The target was acyl-CoA-binding protein 2 from Saccharomyces.

Target sequence: MVSQLFEEKAKAVNELPTKPSTDELLELYGLYKQATVGDNDKEKPGIFNMKDRYKWEAWEDLKGKSQEDAEKEYIAYVDNLIAKYSS

Starting nanobody, numbered sequentially along the chain: QVQLQESGGGLVQAGGSLRLSCAASGSLSSIDAMGWYRQAPGKQRELVAAISSGGDTEYANSVKGRFTISRDNAANTVYLQMNSLKPEDTAVYYCNVQKLLRGLGIASYWGQGTQVTVSS

This is the structural model for those sequences.
Amino acid sequence: MVSQLFEEKAKAVNELPTKPSTDELLELYGLYKQATVGDNDKEKPGIFNMKDRYKWEAWEDLKGKSQEDAEKEYIAYVDNLIAKYSS
Amino acid sequence: QVQLQESGGGLVQAGGSLRLSCAASGSLSSIDAMGWYRQAPGKQRELVAAISSGGDTEYANSVKGRFTISRDNAANTVYLQMNSLKPEDTAVYYCNVQKLLRGLGIASYWGQGTQVTVSS
């Protein structure tokens, strides 16, 4: 499954002093789901379930990426966000 | 500060047609989703039809093949063509529009409702 480092990064990103942008939040979500679950196996949410629909698409876009690669990318992405928002 | 104006409702005989319009105005950026819900007396409000900014459509099973949703993005207006109307379609129809906000927030705006009455 995912590493302890992955879990620590997930916690750290939730403690950022500045809320990430919508695109950054969606990227975090997609990578998190791809790392922890693998390929998206859920039905596309309805048009008026708009938040869930955008989240679903962010995960769907990563279909085919291995869980190991998604974990590495998640950790790197969180590190980039921490650097961006710690200045 | 989005205002919605619905029009096109009224009384019609079963088998007839009506076309609903909903125009959005006010402080607008692009609108992500538009559509209609309806509510009959004593019933919960139900989704009738929705259309995304990309043109994807969604319909309640009870209206598929009879209702068609479309939108004019330049005018921020959504249309519902209702054909082959049945008494069961009698309800107040509410326009709903939604915008995605920063941080995955959702702004949702509702019209005042327009009555559709289908006589047998």
């Amino acid at each position: 499954m995912v590493s302890q480092l992955f879990e620590e990064k997930a916690k750290a990103v939730n403690e950022l002093p500045t809320k990430p942008s919508t695109d950054e939040l969606l990227e975090l979500y997609g990578l998190y789901k791809q790392a922890t679950v693998g390929d998206n196996d859920k039905e596309k949410p309805g048009i008026f379930n708009m938040k869930d629909r955008y989240k679903w698409e962010a995960w769907e876009d990563l279909k085919g990426k291995s869980q190991e690669d998604a974990e590495k990318e998640y950790i790197a992405y969180v590190d980039n966000l921490i650097a961006k928002y710690s200045s | 500060q989005v205002q919605l104006q619905e029009s096109g409702g009224g009384l019609v005989q079963a088998g007839g047609s009506l076309r609903l319009s909903c125009a959005a105005s006010g402080s607008l950026s692009s609108i992500d989703a538009m559509g209609w819900y309806r509510q009959a007396p004593g019933k919960q409000r139900e989704l009738v039809a929705a259309i995304s900014s990309g043109g994807d459509t969604e319909y309640a099973n009870s209206v598929k093949g009879r209702f068609t949703i479309s939108r004019d993005n330049a005018a921020n207006t959504v249309y519902l063509q209702m054909n082959s109307l049945k008494p069961e379609d009698t309800a107040v129809y509410y326009c709903n529009v939604q915008k995605l906000l920063r941080g995955l927030g959702i702004a949702s705006y509702w019209g005042q409702g327009t009555q559709v009455t289908v006589s047998s």

All structures, and every verdict on whether binding rose, fell or held steady, were computed rather than measured.

## Mutant 1: Gly35 and Ala50

The starting nanobody served as the first template, and the edits p.Gly35Leu and p.Ala50Phe were predicted to destabilize the complex severely. Gly35 in CDR1 had grazed target Phe48, while Ala50 in CDR2 lay against target Ile47 and Phe48. No reliable pose emerged, possibly because the larger side chains filled the space needed by the target's ring.

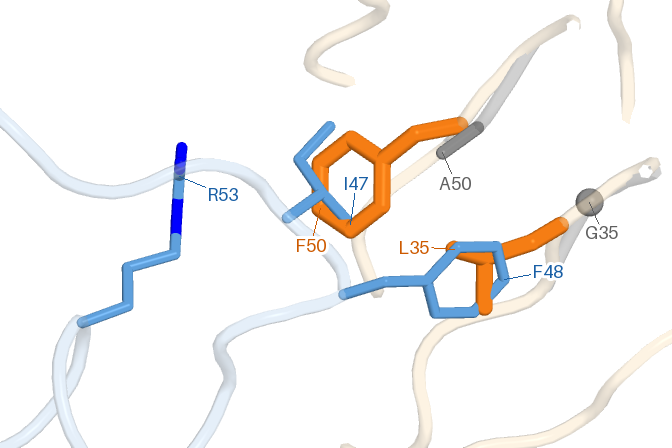
The edits p.Gly35Leu and p.Ala50Phe are overlaid on the template's pose, with old side chains gray, new ones orange, and target Ile47, Phe48 and Arg53 blue. Throughout, dashed lines are the polar contacts of just the one model drawn; some don't hold up in repeat predictions, and the text doesn't count them.

## Mutant 2: Asp32 and Glu58

With p.Asp32Tyr and p.Glu58Gln, the nanobody was predicted to bind far more weakly. Asp32 had touched target Met50 and hydrogen-bonded to target Tyr54, and Glu58 had bonded to the backbone of target Ile47. Either bond might have suffered, but the mutant could not be placed with confidence.

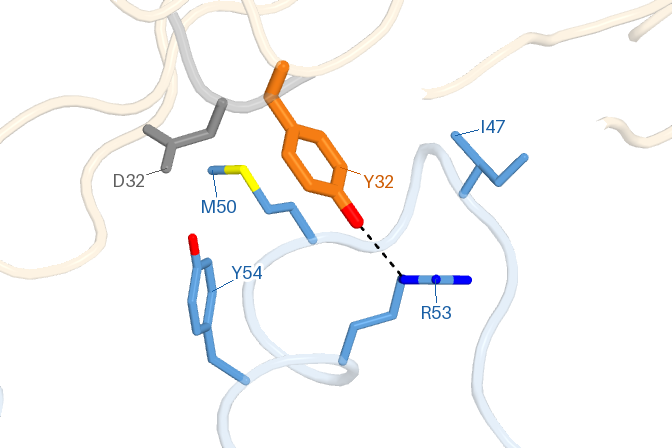
The edit p.Asp32Tyr is shown near target Met50 and Tyr54.

## Mutant 3: Asp32 and Ala33

Pairing p.Asp32Tyr with p.Ala33Ser was predicted to be very harmful. Ala33 had rested against target Phe48, a nonpolar neighbor unlikely to welcome a hydroxyl. Again there was no dependable pose, which cast suspicion on the shared tyrosine without isolating it.

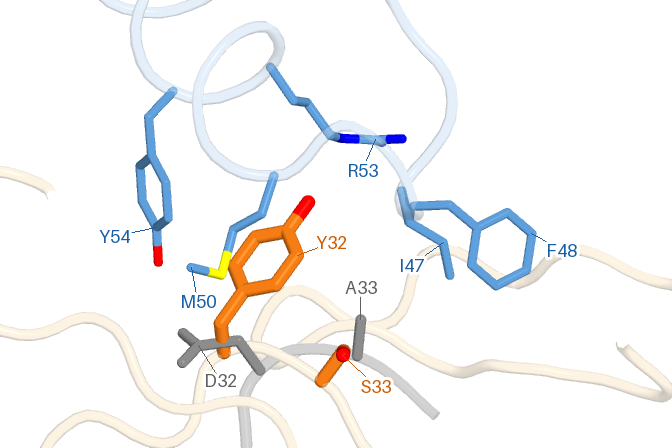
The edits p.Asp32Tyr and p.Ala33Ser appear with target Phe48, Met50 and Tyr54.

## Mutant 4: Gly35 and Gly103

A large destabilization was predicted for p.Gly35Tyr with p.Gly103Ser. Gly103 in CDR3 had made a backbone hydrogen bond to target Thr22. The new contacts were uncertain, though a tyrosine at binder position 35 could plausibly have crowded target Phe48.

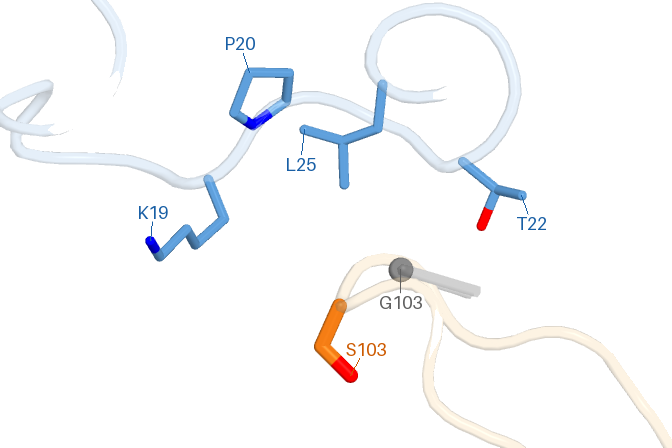
The edit p.Gly103Ser is shown with target Lys19, Pro20 and Thr22.

## Mutant 5: Leu100 and Leu104

The CDR3 edits p.Leu100Pro and p.Leu104Tyr were predicted to weaken binding greatly. Pro100 still met target Met50 and Tyr54, and Tyr104 still met target Leu25, Leu26 and Lys51. However, both positions lost their packing against target Thr22, and position 104 lost its backbone hydrogen bond there, suggesting that this threonine was an important anchor.

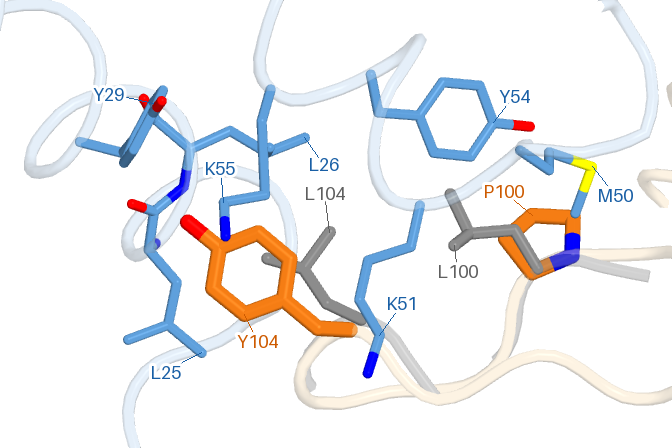
The edits p.Leu100Pro and p.Leu104Tyr appear among target Leu25, Leu26, Met50, Lys51 and Tyr54.

## Mutant 6: Arg102 and Ile106

Together, p.Arg102Lys and p.Ile106Val were predicted to be harmless but no improvement, so the template stayed. Arg102 had hydrogen-bonded to the backbone of target Lys19 and touched target Ser21, whereas lysine only brushed target Thr22. Val106 kept target Met50 but no longer reached target Lys51. The lost contacts appeared dispensable.

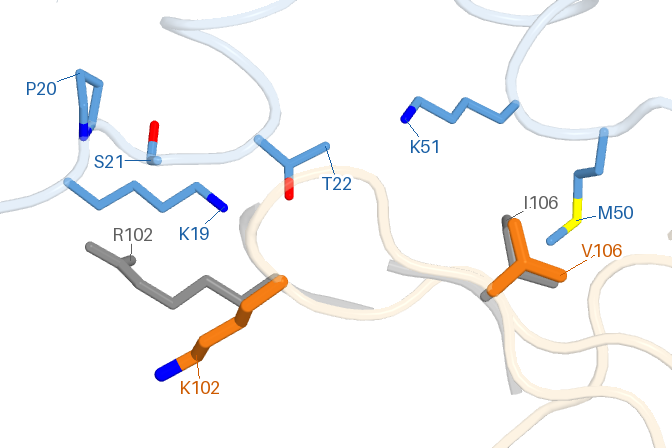
The edits p.Arg102Lys and p.Ile106Val are shown with target Lys19, Ser21, Thr22, Met50 and Lys51.

## Mutant 7: Asp32 and Ala50

The combination of p.Asp32Gln and p.Ala50Ser was predicted to destabilize the complex. Both positions kept their partners. Elsewhere, binder Glu58 gained a salt bridge to target Arg53, and binder Leu104 lost target Leu25. These mixed changes offered no clear explanation.

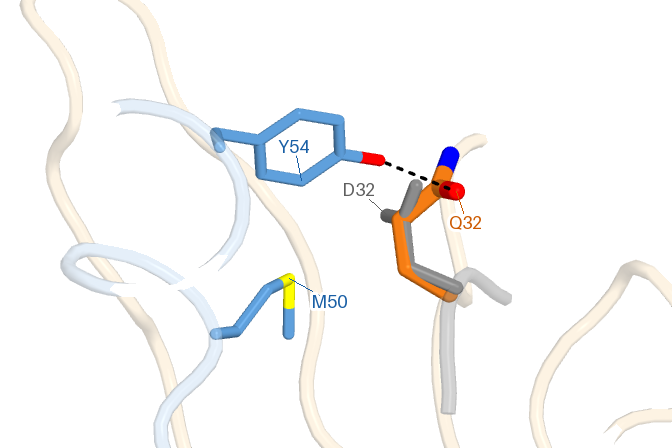
The edit p.Asp32Gln appears beside target Met50 and Tyr54.

## Mutant 8: Ile31 and Gly103

Carrying p.Ile31Arg and p.Gly103Ala, the nanobody was predicted to bind more tightly and became the template. Ile31 had lacked a steady partner, but Arg31 formed a salt bridge with target Asp23 and engaged target Tyr54 through packing and a backbone hydrogen bond. Ala103 kept the bond to target Thr22 and added contact with target Lys19. Together these gains apparently outweighed binder Asp32 losing target Met50 and Tyr54.

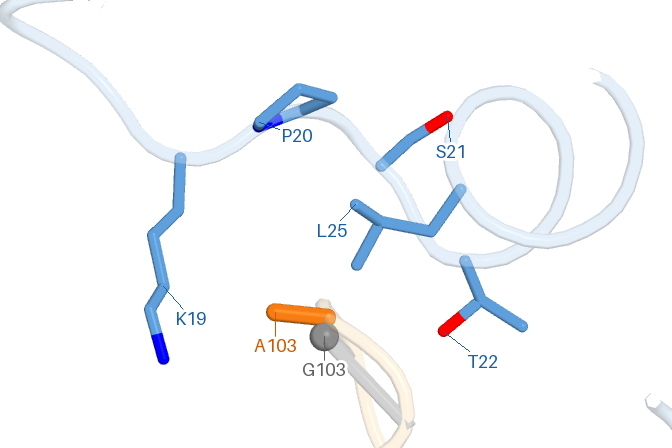
The edit p.Gly103Ala is shown near target Lys19 and Thr22.

## Mutant 9: Arg102 and Ile106

The edits p.Arg102Tyr and p.Ile106Val were predicted to be helpful, and both joined the template. Tyr102 preserved arginine's contacts with target Lys19 and Ser21 and added target Pro20, while Val106 again gave up target Lys51. Aromatic rings pack well against proline, which may explain the contrast with mutant 6, although the template had also changed.

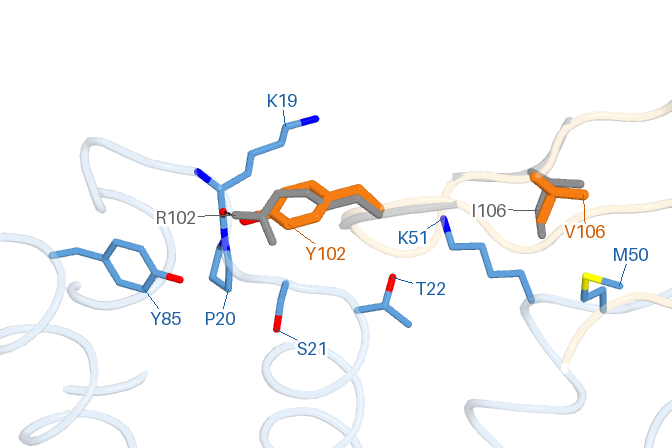
The edits p.Arg102Tyr and p.Ile106Val appear with target Lys19, Pro20, Ser21, Met50 and Lys51.

## Mutant 10: Arg31 and Leu100

Much weaker binding was predicted for p.Arg31Tyr with p.Leu100Asp. No trustworthy pose was found. Tyrosine could not replace the salt bridge to target Asp23, and aspartate put a charge where leucine had nestled among target Thr22, Met50 and Tyr54. Either could have been costly.

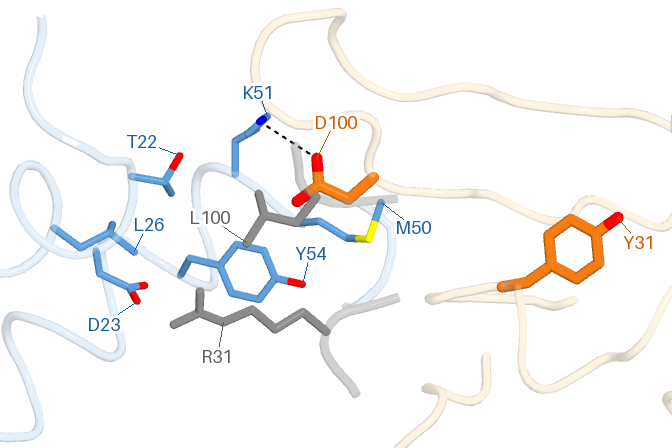
The edits p.Arg31Tyr and p.Leu100Asp are shown with target Thr22, Asp23, Met50 and Tyr54.

## Mutant 11: Ala50 and Glu58

In CDR2, p.Ala50Ile and p.Glu58Asn were predicted to be highly harmful. The pose was unresolved. Branched isoleucine may have crowded target Ile47 and Phe48, and asparagine may have been too short to reach the backbone of target Ile47.

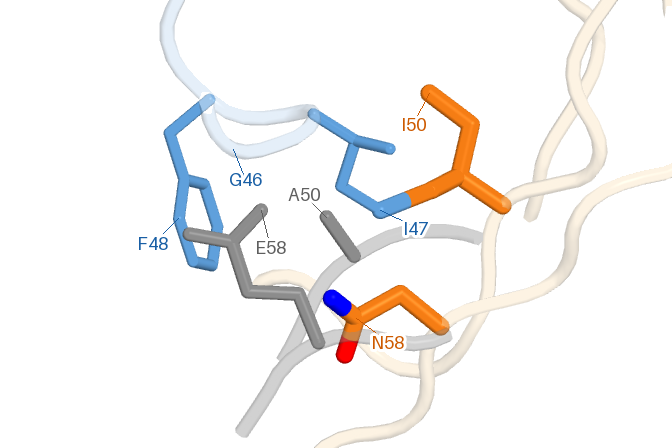
The edits p.Ala50Ile and p.Glu58Asn appear beside target Gly46, Ile47 and Phe48.

## Mutant 12: Glu58 and Ala103

Introducing p.Glu58Lys and p.Ala103Pro was predicted to destabilize the complex strongly. No convincing pose remained. Lysine reversed the charge beside target Ile47, and proline lacks a backbone amide hydrogen, so the hydrogen bonds to target Ile47 and Thr22 were both plausibly at risk.

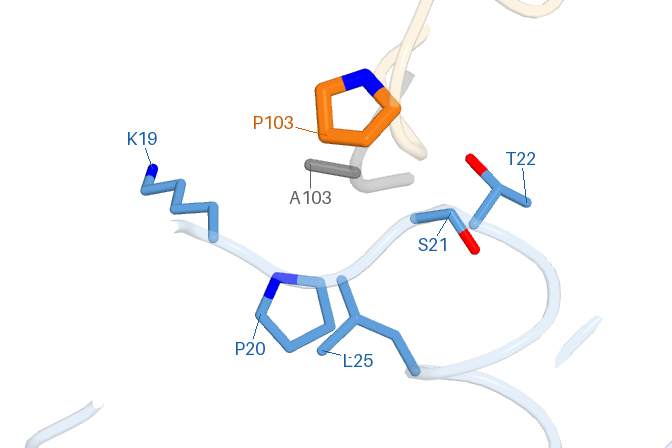
The edit p.Ala103Pro is overlaid on the template's pose near target Lys19 and Thr22.

## Mutant 13: Tyr102 and Ala103

The mutant bearing p.Tyr102Trp and p.Ala103Ser was predicted to bind more weakly. Trp102 still covered target Pro20 and Ser21 but lost the hydrogen bond to target Lys19. Ser103 kept alanine's contacts and added a bond to the backbone of target Pro20. Since mutant 6 had shed the same bond to target Lys19 harmlessly, the contacts did not fully explain this result.

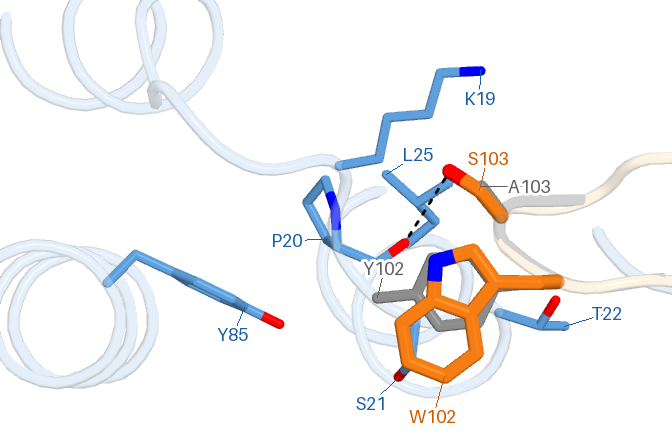
The edits p.Tyr102Trp and p.Ala103Ser are shown with target Lys19, Pro20, Ser21 and Thr22.

## Mutant 14: Gly35 and Thr57

For p.Gly35Asn with p.Thr57Val, the prediction was a much less stable complex. Position 57 only skimmed target Ile47 before and after. Asn35 found no steady partner, and binder Ala33, Tyr37 and Asn96 all lost target Phe48, as though the added side chain had displaced the ring from its pocket.

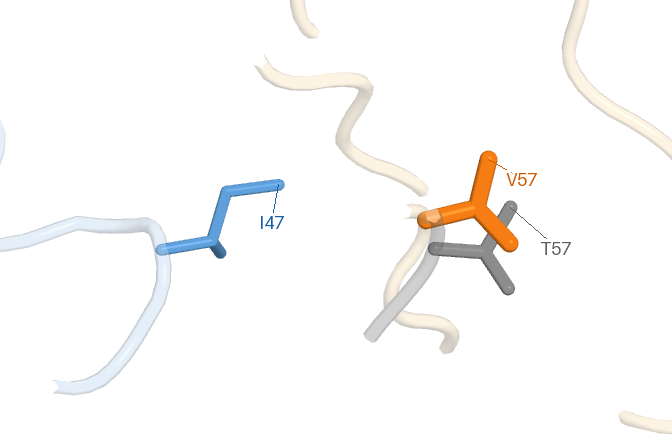
The edit p.Thr57Val appears next to target Ile47.

## Mutant 15: Gly35 and Leu101

Combining p.Gly35Asn with p.Leu101Asp was predicted to be severely harmful. Leu101 had bonded through its backbone to target Thr22, but the mutant's contacts could not be assigned. Disruption of the pocket for target Phe48 was again plausible, though the aspartate might have contributed.

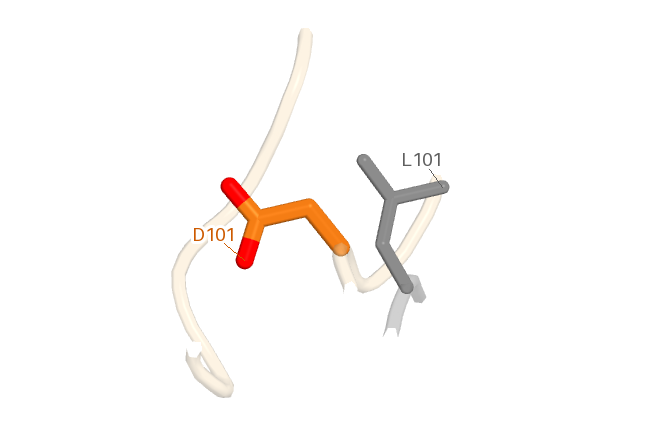
The edit p.Leu101Asp is overlaid on the template's pose, with no target residue close enough to draw.

## Mutant 16: Ala50 and Glu58

Weaker binding was predicted after p.Ala50Phe and p.Glu58Leu. Both new side chains lay against target Ile47 and Phe48, but the hydrogen bond from position 58 disappeared, and binder Ala33, Tyr37 and Asn96 lost target Phe48. Added hydrophobic bulk seemed a poor substitute for the original pocket.

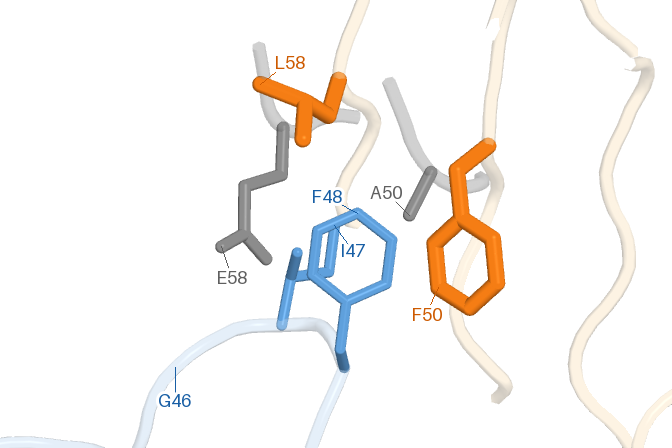
The edits p.Ala50Phe and p.Glu58Leu are shown with target Gly46, Ile47 and Phe48.

## Mutant 17: Ser52 and Gln98

The pair p.Ser52Thr and p.Gln98Lys was predicted to stabilize the complex and was carried into the template. Ser52 had by now only grazed target Ile47, whereas threonine, with its extra methyl group, packed against it. Lys98 retained glutamine's contacts with target Phe48 and Met50, presumably through its aliphatic stem. Neither edit was tested alone.

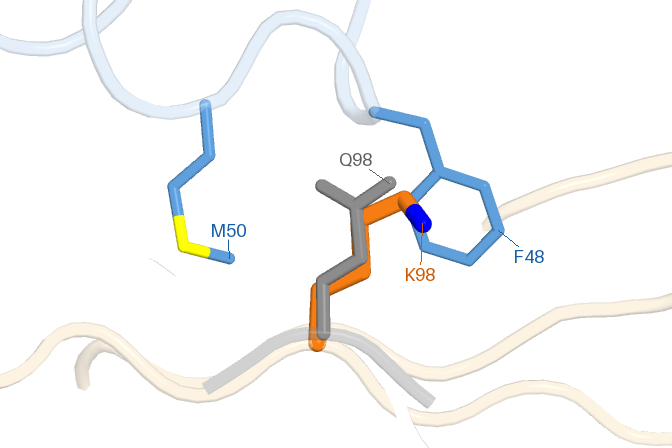
The edit p.Gln98Lys appears beside target Phe48 and Met50.

## Mutant 18: Ala33 and Thr52

With p.Ala33Val and p.Thr52Ile, binding was predicted to weaken sharply. Ile52 still met target Ile47, but Val33 contacted target Met50 instead of Phe48. Binder Tyr37, Asn96 and Lys98 also lost that ring while binder Glu58 gained it, suggesting that it had shifted out of its pocket.

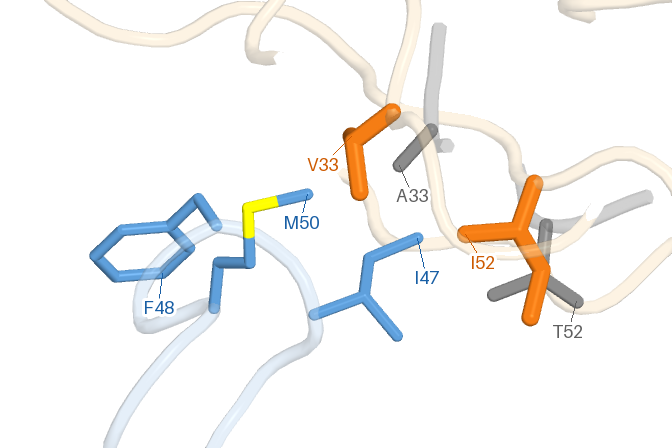
The edits p.Ala33Val and p.Thr52Ile are shown with target Ile47, Phe48 and Met50.

## Mutant 19: Asp56 and Lys99

The edits p.Asp56Val and p.Lys99Tyr were predicted to be harmful. Valine forfeited the salt bridge to target Arg53, a likely cost, while position 99 stayed in marginal contact with target Met50. Binder Lys98 gained a hydrogen bond to the backbone of target Phe48, but Arg31 lost its bond to target Tyr54, and binder Leu100 and Leu104 lost target Thr22 and Lys55, respectively.

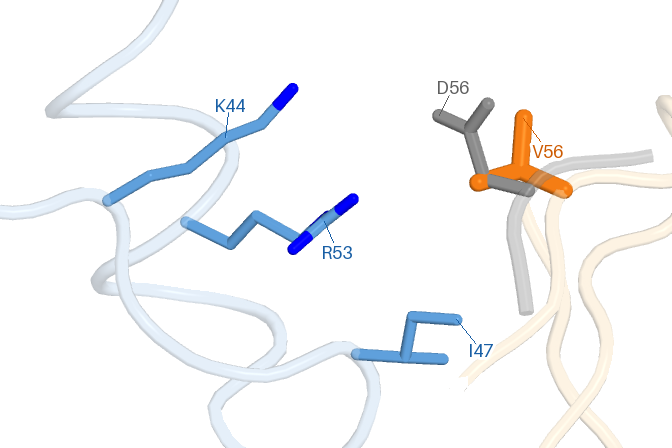
The edit p.Asp56Val appears with target Lys44, Ile47 and Arg53.

## What the target wanted

The best design was mutant 17, predicted to bind far more tightly than the starting nanobody. It carried p.Ile31Arg, p.Ser52Thr, p.Gln98Lys, p.Arg102Tyr, p.Gly103Ala and p.Ile106Val.

Final sequence: QVQLQESGGGLVQAGGSLRLSCAASGSLSSRDAMGWYRQAPGKQRELVAAITSGGDTEYANSVKGRFTISRDNAANTVYLQMNSLKPEDTAVYYCNVKKLLYALGVASYWGQGTQVTVSS

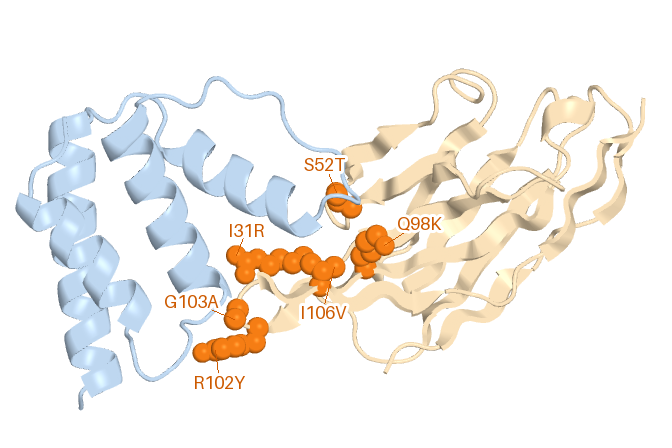
The final complex is shown with the target pale blue, the binder pale orange and the side chains that differ from the start as orange spheres.

The predictions favored an open pocket for target Phe48, lined by binder Ala33, Tyr37, Leu47, Ala50, Asn96 and Lys98, with glycine at position 35. Nearby, they favored compact Thr52 against target Ile47, Glu58 bonding to that residue's backbone, and acidic Asp56 opposite target Arg53.

In CDR3, the preferred designs had nonpolar leucines at 100 and 104, backbone hydrogen bonds from 101, 103 and 104 to target Thr22, tyrosine at 102 against target Pro20, and a small alanine at 103. In CDR1, they set positively charged Arg31 against target Asp23 and Tyr54.

The predictions disfavored mutants that enlarged binder positions 33, 35 or 50, put tyrosine at 32, removed the acids at 56 or 58, or placed proline or aspartate in the stretch gripping target Thr22. Because edits always came in pairs, each single-position preference remained an inference.